The target was 3'(2'),5'-bisphosphate nucleotidase 1 from Strongyloidea.

Target sequence: MSKSICLDCFCFHVVVWVDPLDGTSEVALAVKNKDFALLEQITVLIGIARRGRPIAGVIHQPFHKNTGRTIWAIQGCGVHGIVPARAQQQRVVVTTRSHLNQSVIDALNALKEKGLVDAVEKFGGAGYKVIKVLEGSAAYVFASSGCKKWDTCAVEAVLNAAGGQLTDISGRYLCYDPTVQRNNTGGVLASASWVNHQDYIRSIPKSLKDQLPEIVAGLTTS

Starting binder sequence: RTLKENYKKHMKPLIKIFEFLFRRERRRGDEDEDEDEREFDEAVREVFRLLERTWRYLEEILKGQ

The predicted pose of the binder on its target:
């Protein structure tokens, strides 16, 4: 069984975060229901960080259009493998298909009340949802814990290169040092270059932000 | 076409990223270049080993379909 890893490349002063298979629920569901279109939602995520911040990333979709697609970026060198979409008329927000708990629903409702969401689409995989943001969705919003550093490092690097932004739902940048808590317990908010990230952050209720602290005491680093 | 061949084809950017970082770090660290190159090679190999295991898992799961 594949296992996500964190590689501390000391001599290069970088940390490599690998999720070799993002979207395992979609694999299981595709097999169970014989719905193999779900495999489009699977990604391979390889993120590279320095001083706790992402500087490069690879997002690979093995089942994209039968030939696969690899999207990648190096800080300062633009985005490759995809042309990020321009501003859209409709603000589509993407979120999880399988973990729609009350906090996720409440966050989405608060955003709708502020006029920041015209439609919600549900997909599996953190990688795939950030690809949707690159393809024209306004934001990926996940007001819950459960997303890991190896799910976000690569996609943050790529999104940054496209002019977008990723933080937790309180607007804190994620830290990718090799010793950090692996869980993104503050949730995840990724926004396209053509929307204002802070508008999304400010519109999430404080009570939800308080339930999603940056660090939870006692979580392991492995 | 196998998933293994697709992974190899699509992971070439990983090598470019590591080469870019290796060149950049050489300018800051002037110490043991052989140690740096060995760490680079090992990191790349570890990532590819992991991807190969993942690919075999996917082939097994999907082969019965």
């Amino acid at each position: 069984m594949s296992k996500s890893i964190c590689l501390d490349c000391f001599c290069f002063h970088v940390v490599v975060w690998v999720d070799p298979l993002d979207g395992t629920s979609e694999v299981a569901l595709a097999v169970k229901n014989k719905d193999f279109a779900l495999l489009e939602q699977i990604t391979v995520l390889i993120g590279i960080a320095r001083r706790g911040r992402p500087i490069a990333g690879v997002i690979h979709q093995p089942f994209h259009k039968n030939t696969g697609r690899t999207i990648w970026a190096i800080q300062g060198c633009g985005v490759h493998g995809i042309v990020p979409a321009r501003a859209q008329q409709q603000r589509v927000v993407v979120t999880t298909r399988s973990h729609l708990n009350q906090s996720v629903i409440d966050a989405l409702n608060a955003l709708k009340e502020k006029g920041l969401v015209d439609a919600v689409e549900k997909f599996g995989g953190a990688g795939y949802k950030v690809i949707k943001v690159l393809e024209g969705s306004a934001a990926y919003v996940f007001a819950s814990s459960g997303c890991k550093k190896w799910d976000t490092c690569a996609v943050e690097a790529v999104l940054n290169a496209a002019g977008g932004q990723l933080t937790d739902i309180s607007g804190r940048y994620l830290c990718y040092d090799p010793t950090v808590q692996r869980n993104n317990t503050g949730g995840v908010l990724a926004s396209a270059s053509w929307v204002n990230h802070q508008d999304y952050i400010r519109s999430i209720p404080k009570s939800l932000k308080d339930q999603l602290p940056e660090i939870v005491a006692g979580l392991t680093t492995s | 076409r196998t998933l293994k061949e697709n992974y190899k084809k699509h992971m070439k950017p990983l090598i470019k990223i590591f080469e870019f970082l290796f060149r950049r770090e050489r300018r800051r660290g002037d110490e043991d270049e052989d140690e740096d190159e060995r760490e680079f090679d090992e990191a790349v190999r570890e990532v590819f080993r992991l991807l190969e295991r993942t690919w075999r898992y996917l082939e097994e799961i999907l082969k019965g379909q």

All structures and binding effects described here were computed, and however plausible they look, none was measured.

The first trial gave the binder threonine in place of Leu14, phenylalanine in place of Leu21 and leucine in place of Ala43. The predicted result was a neutral change. Thr14 still met the target's Ile46, Phe21 reached beyond the target's Ile48 to Ile55 and Ala56, and Leu43 settled against the target's Leu7, Cys9 and Val16. The smaller, more polar threonine may have offset the added packing. The starting binder remained the best design so far.

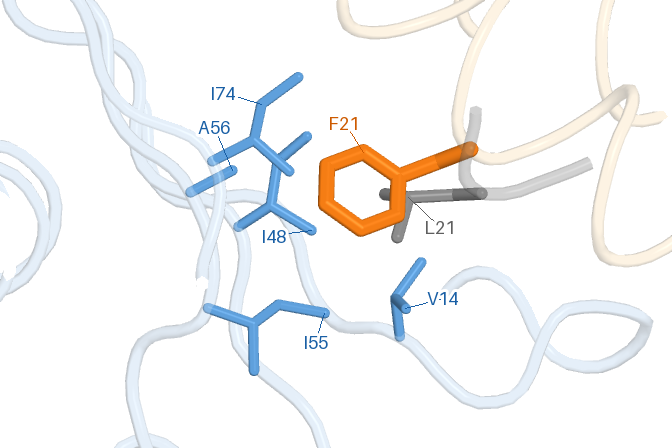
Phenylalanine (orange) in place of the binder's Leu21 (gray), with target residues including Ile48, Ile55 and Ala56 in blue. Here and below, any dashes link polar atoms that lie close in one sampled model; the description keeps to bonds found in a majority of the models.

With tryptophan in place of Ile61 and phenylalanine in place of Leu62, predicted binding was weaker than for the best design so far. The original residues had rested on the target's Val27, Phe36, Leu39 and Phe63. The variant could not be placed reliably, so crowding by the rings was only a conjecture.

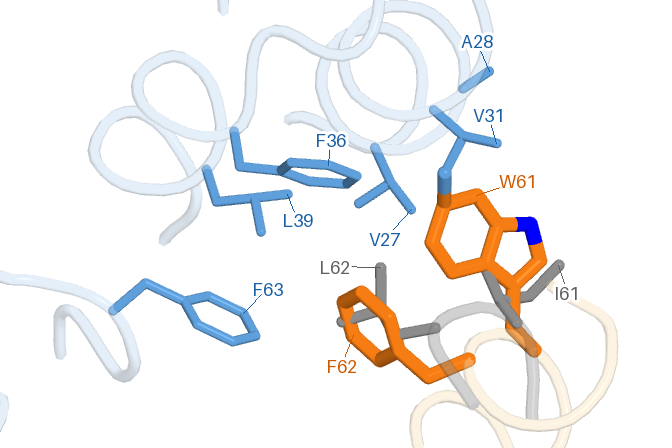
Tryptophan at binder position 61 and phenylalanine at 62, near the target's Val27, Phe36, Leu39 and Phe63.

Valine in place of Ile17, glutamate in place of Phe22 and phenylalanine in place of Tyr57 probably cost affinity, by prediction. Each kept its target partners, and Val17 added the target's Val58. However, Glu22 set a charge against the target's Phe12, plausibly a poor substitute for an aromatic neighbor.

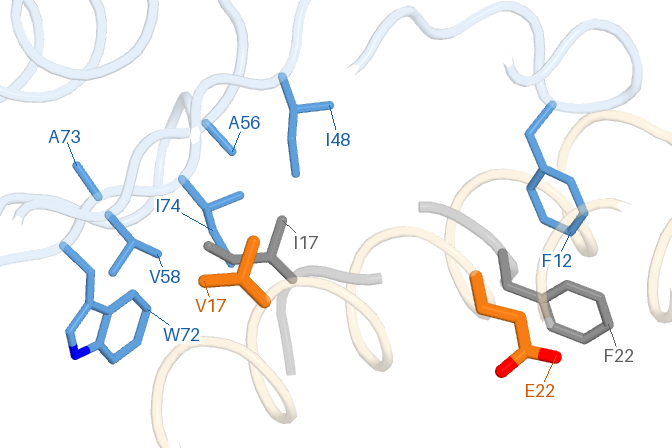
Valine at binder position 17 and glutamate at 22, with the target's Phe12, Val58, Trp72 and Ile74.

The computed outcome of phenylalanine in place of Leu3 and leucine in place of Ile17 was a loss of binding. Phe3 touched the target's Pro62 as well as Phe63, and Leu17 stayed on the target's Trp72 and Ile74. Elsewhere, the binder's Thr54 lost its backbone hydrogen bond to the target's Ser2, and the binder's Leu58 left the target's Leu21, suggesting a disturbed second helix.

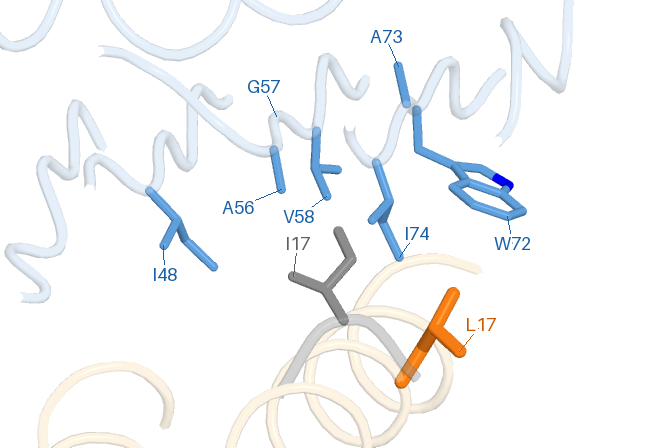
Leucine at binder position 17, beside the target's Trp72 and Ile74.

Valine in place of Ile17 with phenylalanine in place of Leu58 was predicted to be neutral. Val17 again added the target's Val58, while Phe58 traded the target's Val27 for Ile42, Val44, Pro62 and Phe63. The binder's Thr54 and Leu62 both lost packing, which may have cancelled the benefit.

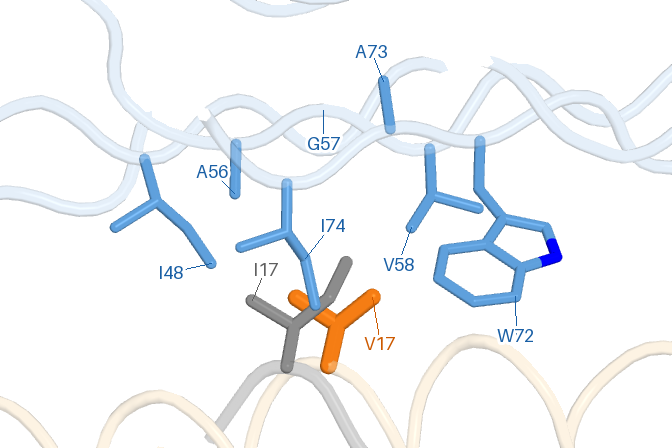
Valine at binder position 17, among the target's Val58, Trp72 and Ile74.

With leucine in place of Ile17 and asparagine in place of Leu58, modelled binding fell far below that of the best design so far. No dependable complex emerged. A polar amide would be expected to suit the target's Leu21 and Val27 poorly, although its effect was not isolated.

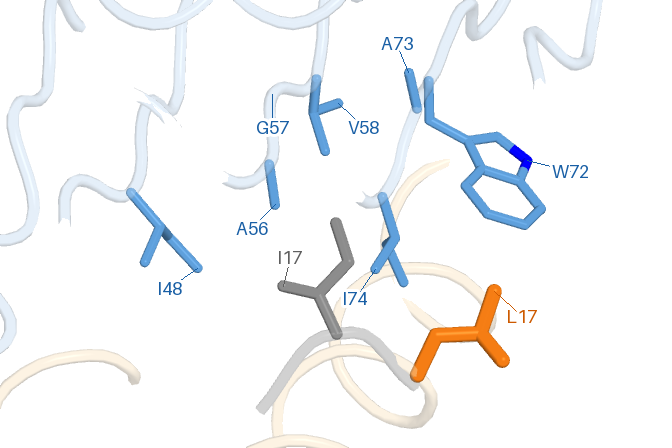
Leucine at binder position 17, with the target's Val58, Trp72 and Ile74.

Aspartate in place of Arg28 and valine in place of Ile61 probably made no real difference to predicted affinity. Neither residue at position 28 engaged the target steadily. The shorter Val61 only grazed the target's Val27 and Val31, a retreat that seemed tolerable here.

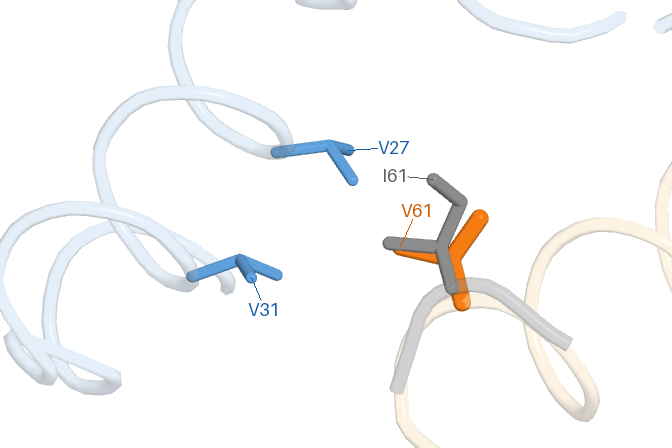
Valine at binder position 61, facing the target's Val27 and Val31.

The outcome of valine in place of Leu3 and leucine in place of Ile17 was a predicted loss of binding. Val3 no longer reached the target's Phe63, and Leu17 exchanged the target's Ile74 for Val58. The binder's His10 also lost a hydrogen bond to the target's Thr70, so the first helix may have been less well seated.

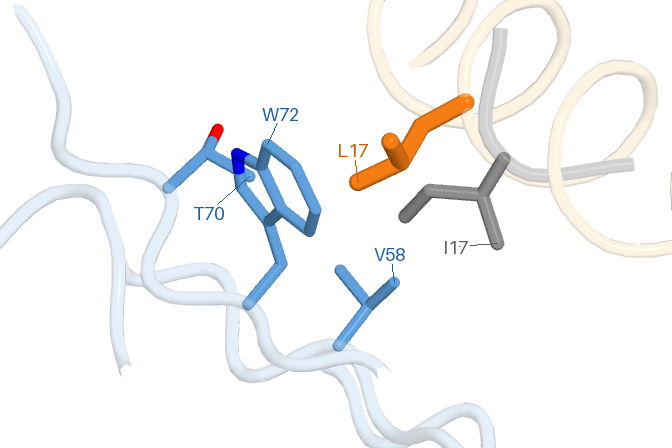
Leucine at binder position 17 with the target's Val58, Thr70 and Trp72, the old binder overlaid on the new pose.

Asparagine in place of Asp36, phenylalanine in place of Leu50 and serine in place of Ile61 brought a computed setback. Position 36 stayed marginal, and Ser61 merely brushed the target's Val27 and Val31. Phe50 kept the target's Ile5 but lost Val18 and Pro20, suggesting that a flat ring fitted there less well than branched leucine.

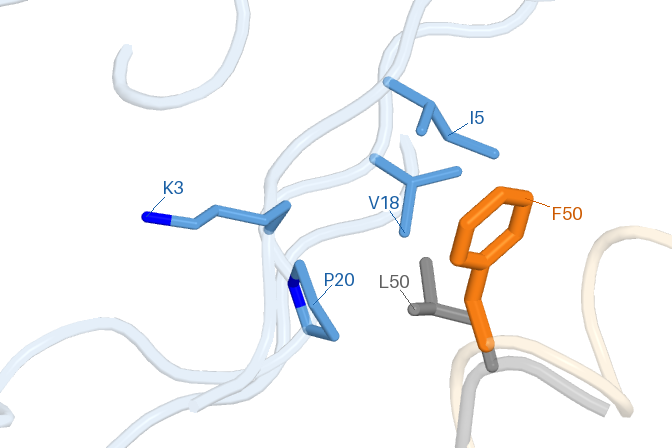
Phenylalanine at binder position 50, near the target's Ile5, Val18 and Pro20.

With valine in place of Ile17, asparagine in place of Phe22 and glycine in place of Ala43, predicted binding was lower than for the best design so far. Val17 behaved as before, but Asn22 scarcely reached the target's Phe12, and Gly43 only skimmed the target's Leu7. Lost hydrophobic cover and glycine's tendency to loosen helices were both plausible causes.

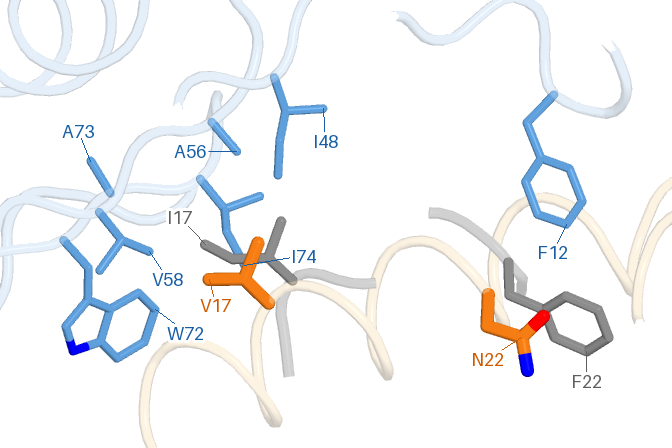
Valine at binder position 17 and asparagine at 22, with the target's Phe12, Trp72 and Ile74.

Tyrosine in place of Ile17 and methionine in place of Tyr57 probably caused a large loss of affinity, by prediction. The binding arrangement was too uncertain to explain it. Tyrosine may have been too bulky beside the target's Trp72 and Ile74, or the former ring at 57 may have been missed at the target's Met1 and Leu21.

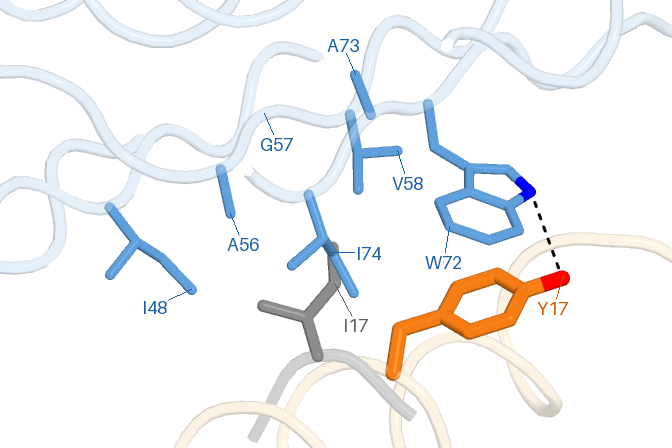
Tyrosine at binder position 17, with the target's Ile48, Trp72 and Ile74.

The modelled outcome of alanine in place of Arg26 and methionine in place of Phe40 was a gain in binding. Arg26 had made no lasting contact, whereas Ala26 packed against the target's Phe12, and Met40 preserved contact with that same ring. A small side chain paired with a flexible one may have accommodated it better. Both mutations were carried forward.

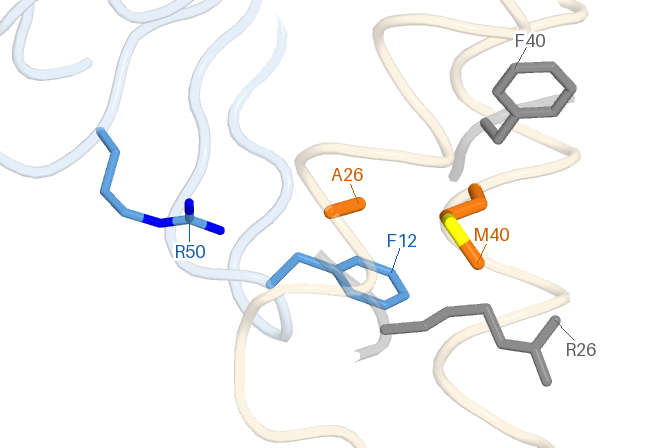
Alanine at binder position 26 and methionine at 40 with the target's Phe12 and Arg50, the old binder overlaid on the new pose.

Isoleucine in place of Pro13 and leucine in place of Gly64 gave a predicted improvement. Neither old residue had steady contacts in the best design so far. With the binder's position shifted, Ile13 lay against the target's Thr70 and Trp72, and Leu64 against the target's Phe63. Removing proline may also have steadied the first helix. Both mutations were kept.

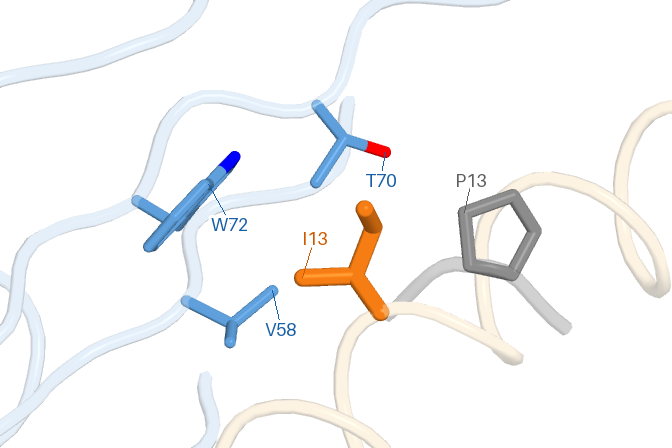
Isoleucine at binder position 13 with the target's Val58, Thr70 and Trp72, the old binder overlaid on the new pose.

With phenylalanine in place of Leu14, methionine in place of Phe18 and leucine in place of Ala43, computed binding exceeded that of the best design so far. Phe14 kept the target's Ile46 and exchanged Val58 for Val16 and Ile48. Met18 retained the target's Val16 and Ile48 and added Phe12, while Leu43 packed against the target's Leu7, Cys9 and Val16, where alanine had hardly reached. Together they seemed to cover the hydrophobic strands more fully, and all three were retained.

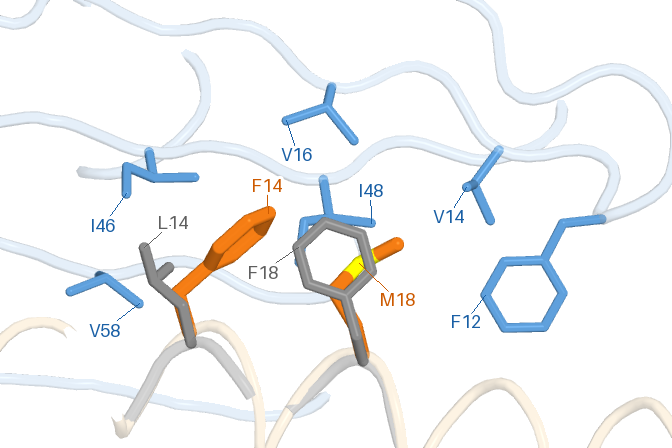
Phenylalanine at binder position 14 and methionine at 18, with the target's Phe12, Val16, Ile46 and Ile48.

Valine in place of Ile17 and phenylalanine in place of Leu58, tried on this newer design, probably lowered affinity, by prediction. Val17 gained no partner this time, and Phe58 traded the target's Val27 for Ile42 and Phe63. The binder's Phe14 lost the target's Ile48, and the binder's Trp55 lost Phe63. A previously neutral pair thus appeared to depend on its surroundings.

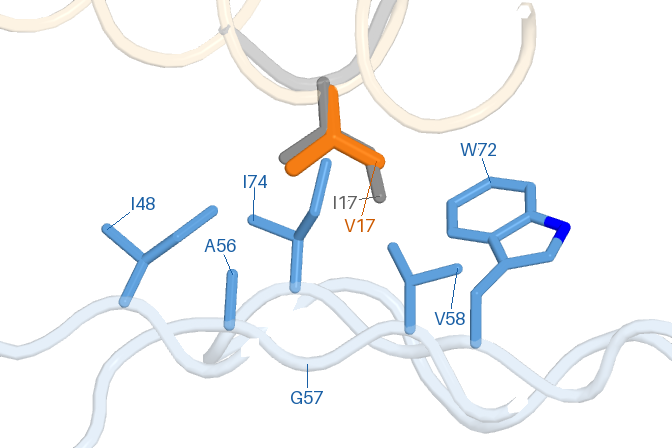
Valine at binder position 17, next to the target's Trp72 and Ile74.

The predicted outcome of glutamate in place of Phe14 and isoleucine in place of Leu58 was a large loss of binding. Glu14 left the target's Val16 and Ile48 and lay against Ile46, Val58 and His60, while Ile58 swapped the target's Val27 for Phe63. The binder's His10, Met11 and Ile13 also lost contacts. Burying a charge in mostly hydrophobic surroundings was a likely contributor.

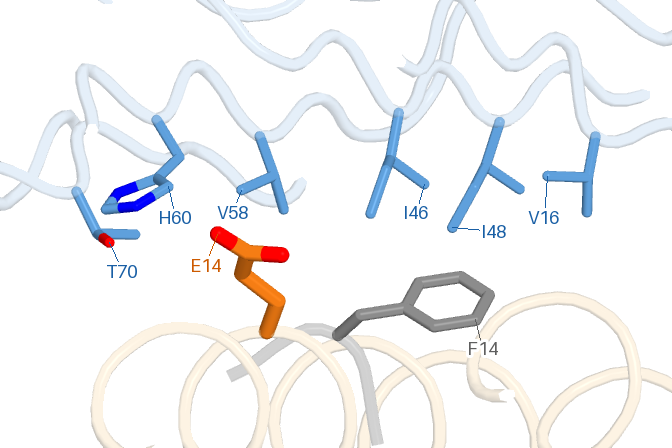
Glutamate at binder position 14, with the target's Val16, Ile46, Val58 and His60.

The best design overall combined Ile13, Phe14, Met18, Ala26, Met40, Leu43 and Leu64. It was predicted to bind far better than the starting binder, with a confidently modelled interface.

Final binder sequence: RTLKENYKKHMKIFIKIMEFLFRREARRGDEDEDEDEREMDELVREVFRLLERTWRYLEEILKLQ

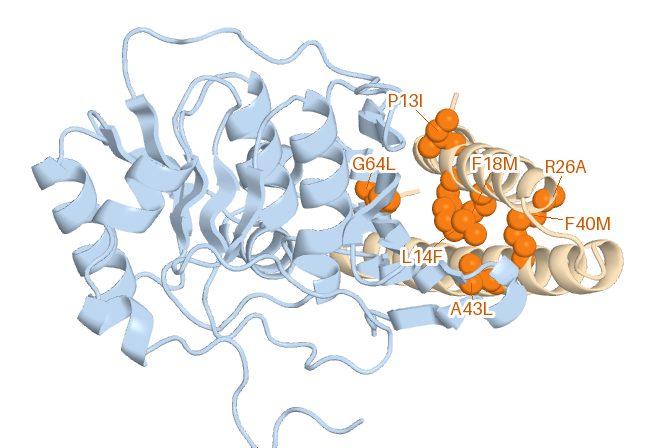
The final complex, with the target pale blue, the binder pale orange and side chains that differ from the start as orange spheres.

The predictions favored broad hydrophobic cover of this target's strands, though mutations always came in groups and none earned credit alone. On the first helix, that meant isoleucine at 13 and 17 against the target's Trp72, phenylalanine at 14 and methionine at 18 over its Val16 and Ile48, and nonpolar residues at 21, 22 and 26 around its Phe12. On the second helix and its tail, it meant methionine at 40 against the target's Phe12, leucine at 43, 50 and 58 against its Leu7, Pro20 and Leu21 respectively, and leucine at 62 and 64 against its Phe63. Polar anchors, never mutated, completed the modelled interface: the binder's His10 hydrogen-bonded to the target's Thr70, Glu39 to the backbone of Phe10 and Cys11, and Thr54 to Ser2, while Glu25 formed a salt bridge with Arg50.

The predictions disfavored designs with a charge at binder position 14, polar residues at 22 or 58, glycine at 43, or rings at 17, 50, 61 and 62. No design that replaced Ile17 or Leu58 improved, and extra bulk appeared useful only where it left the neighboring contacts largely intact.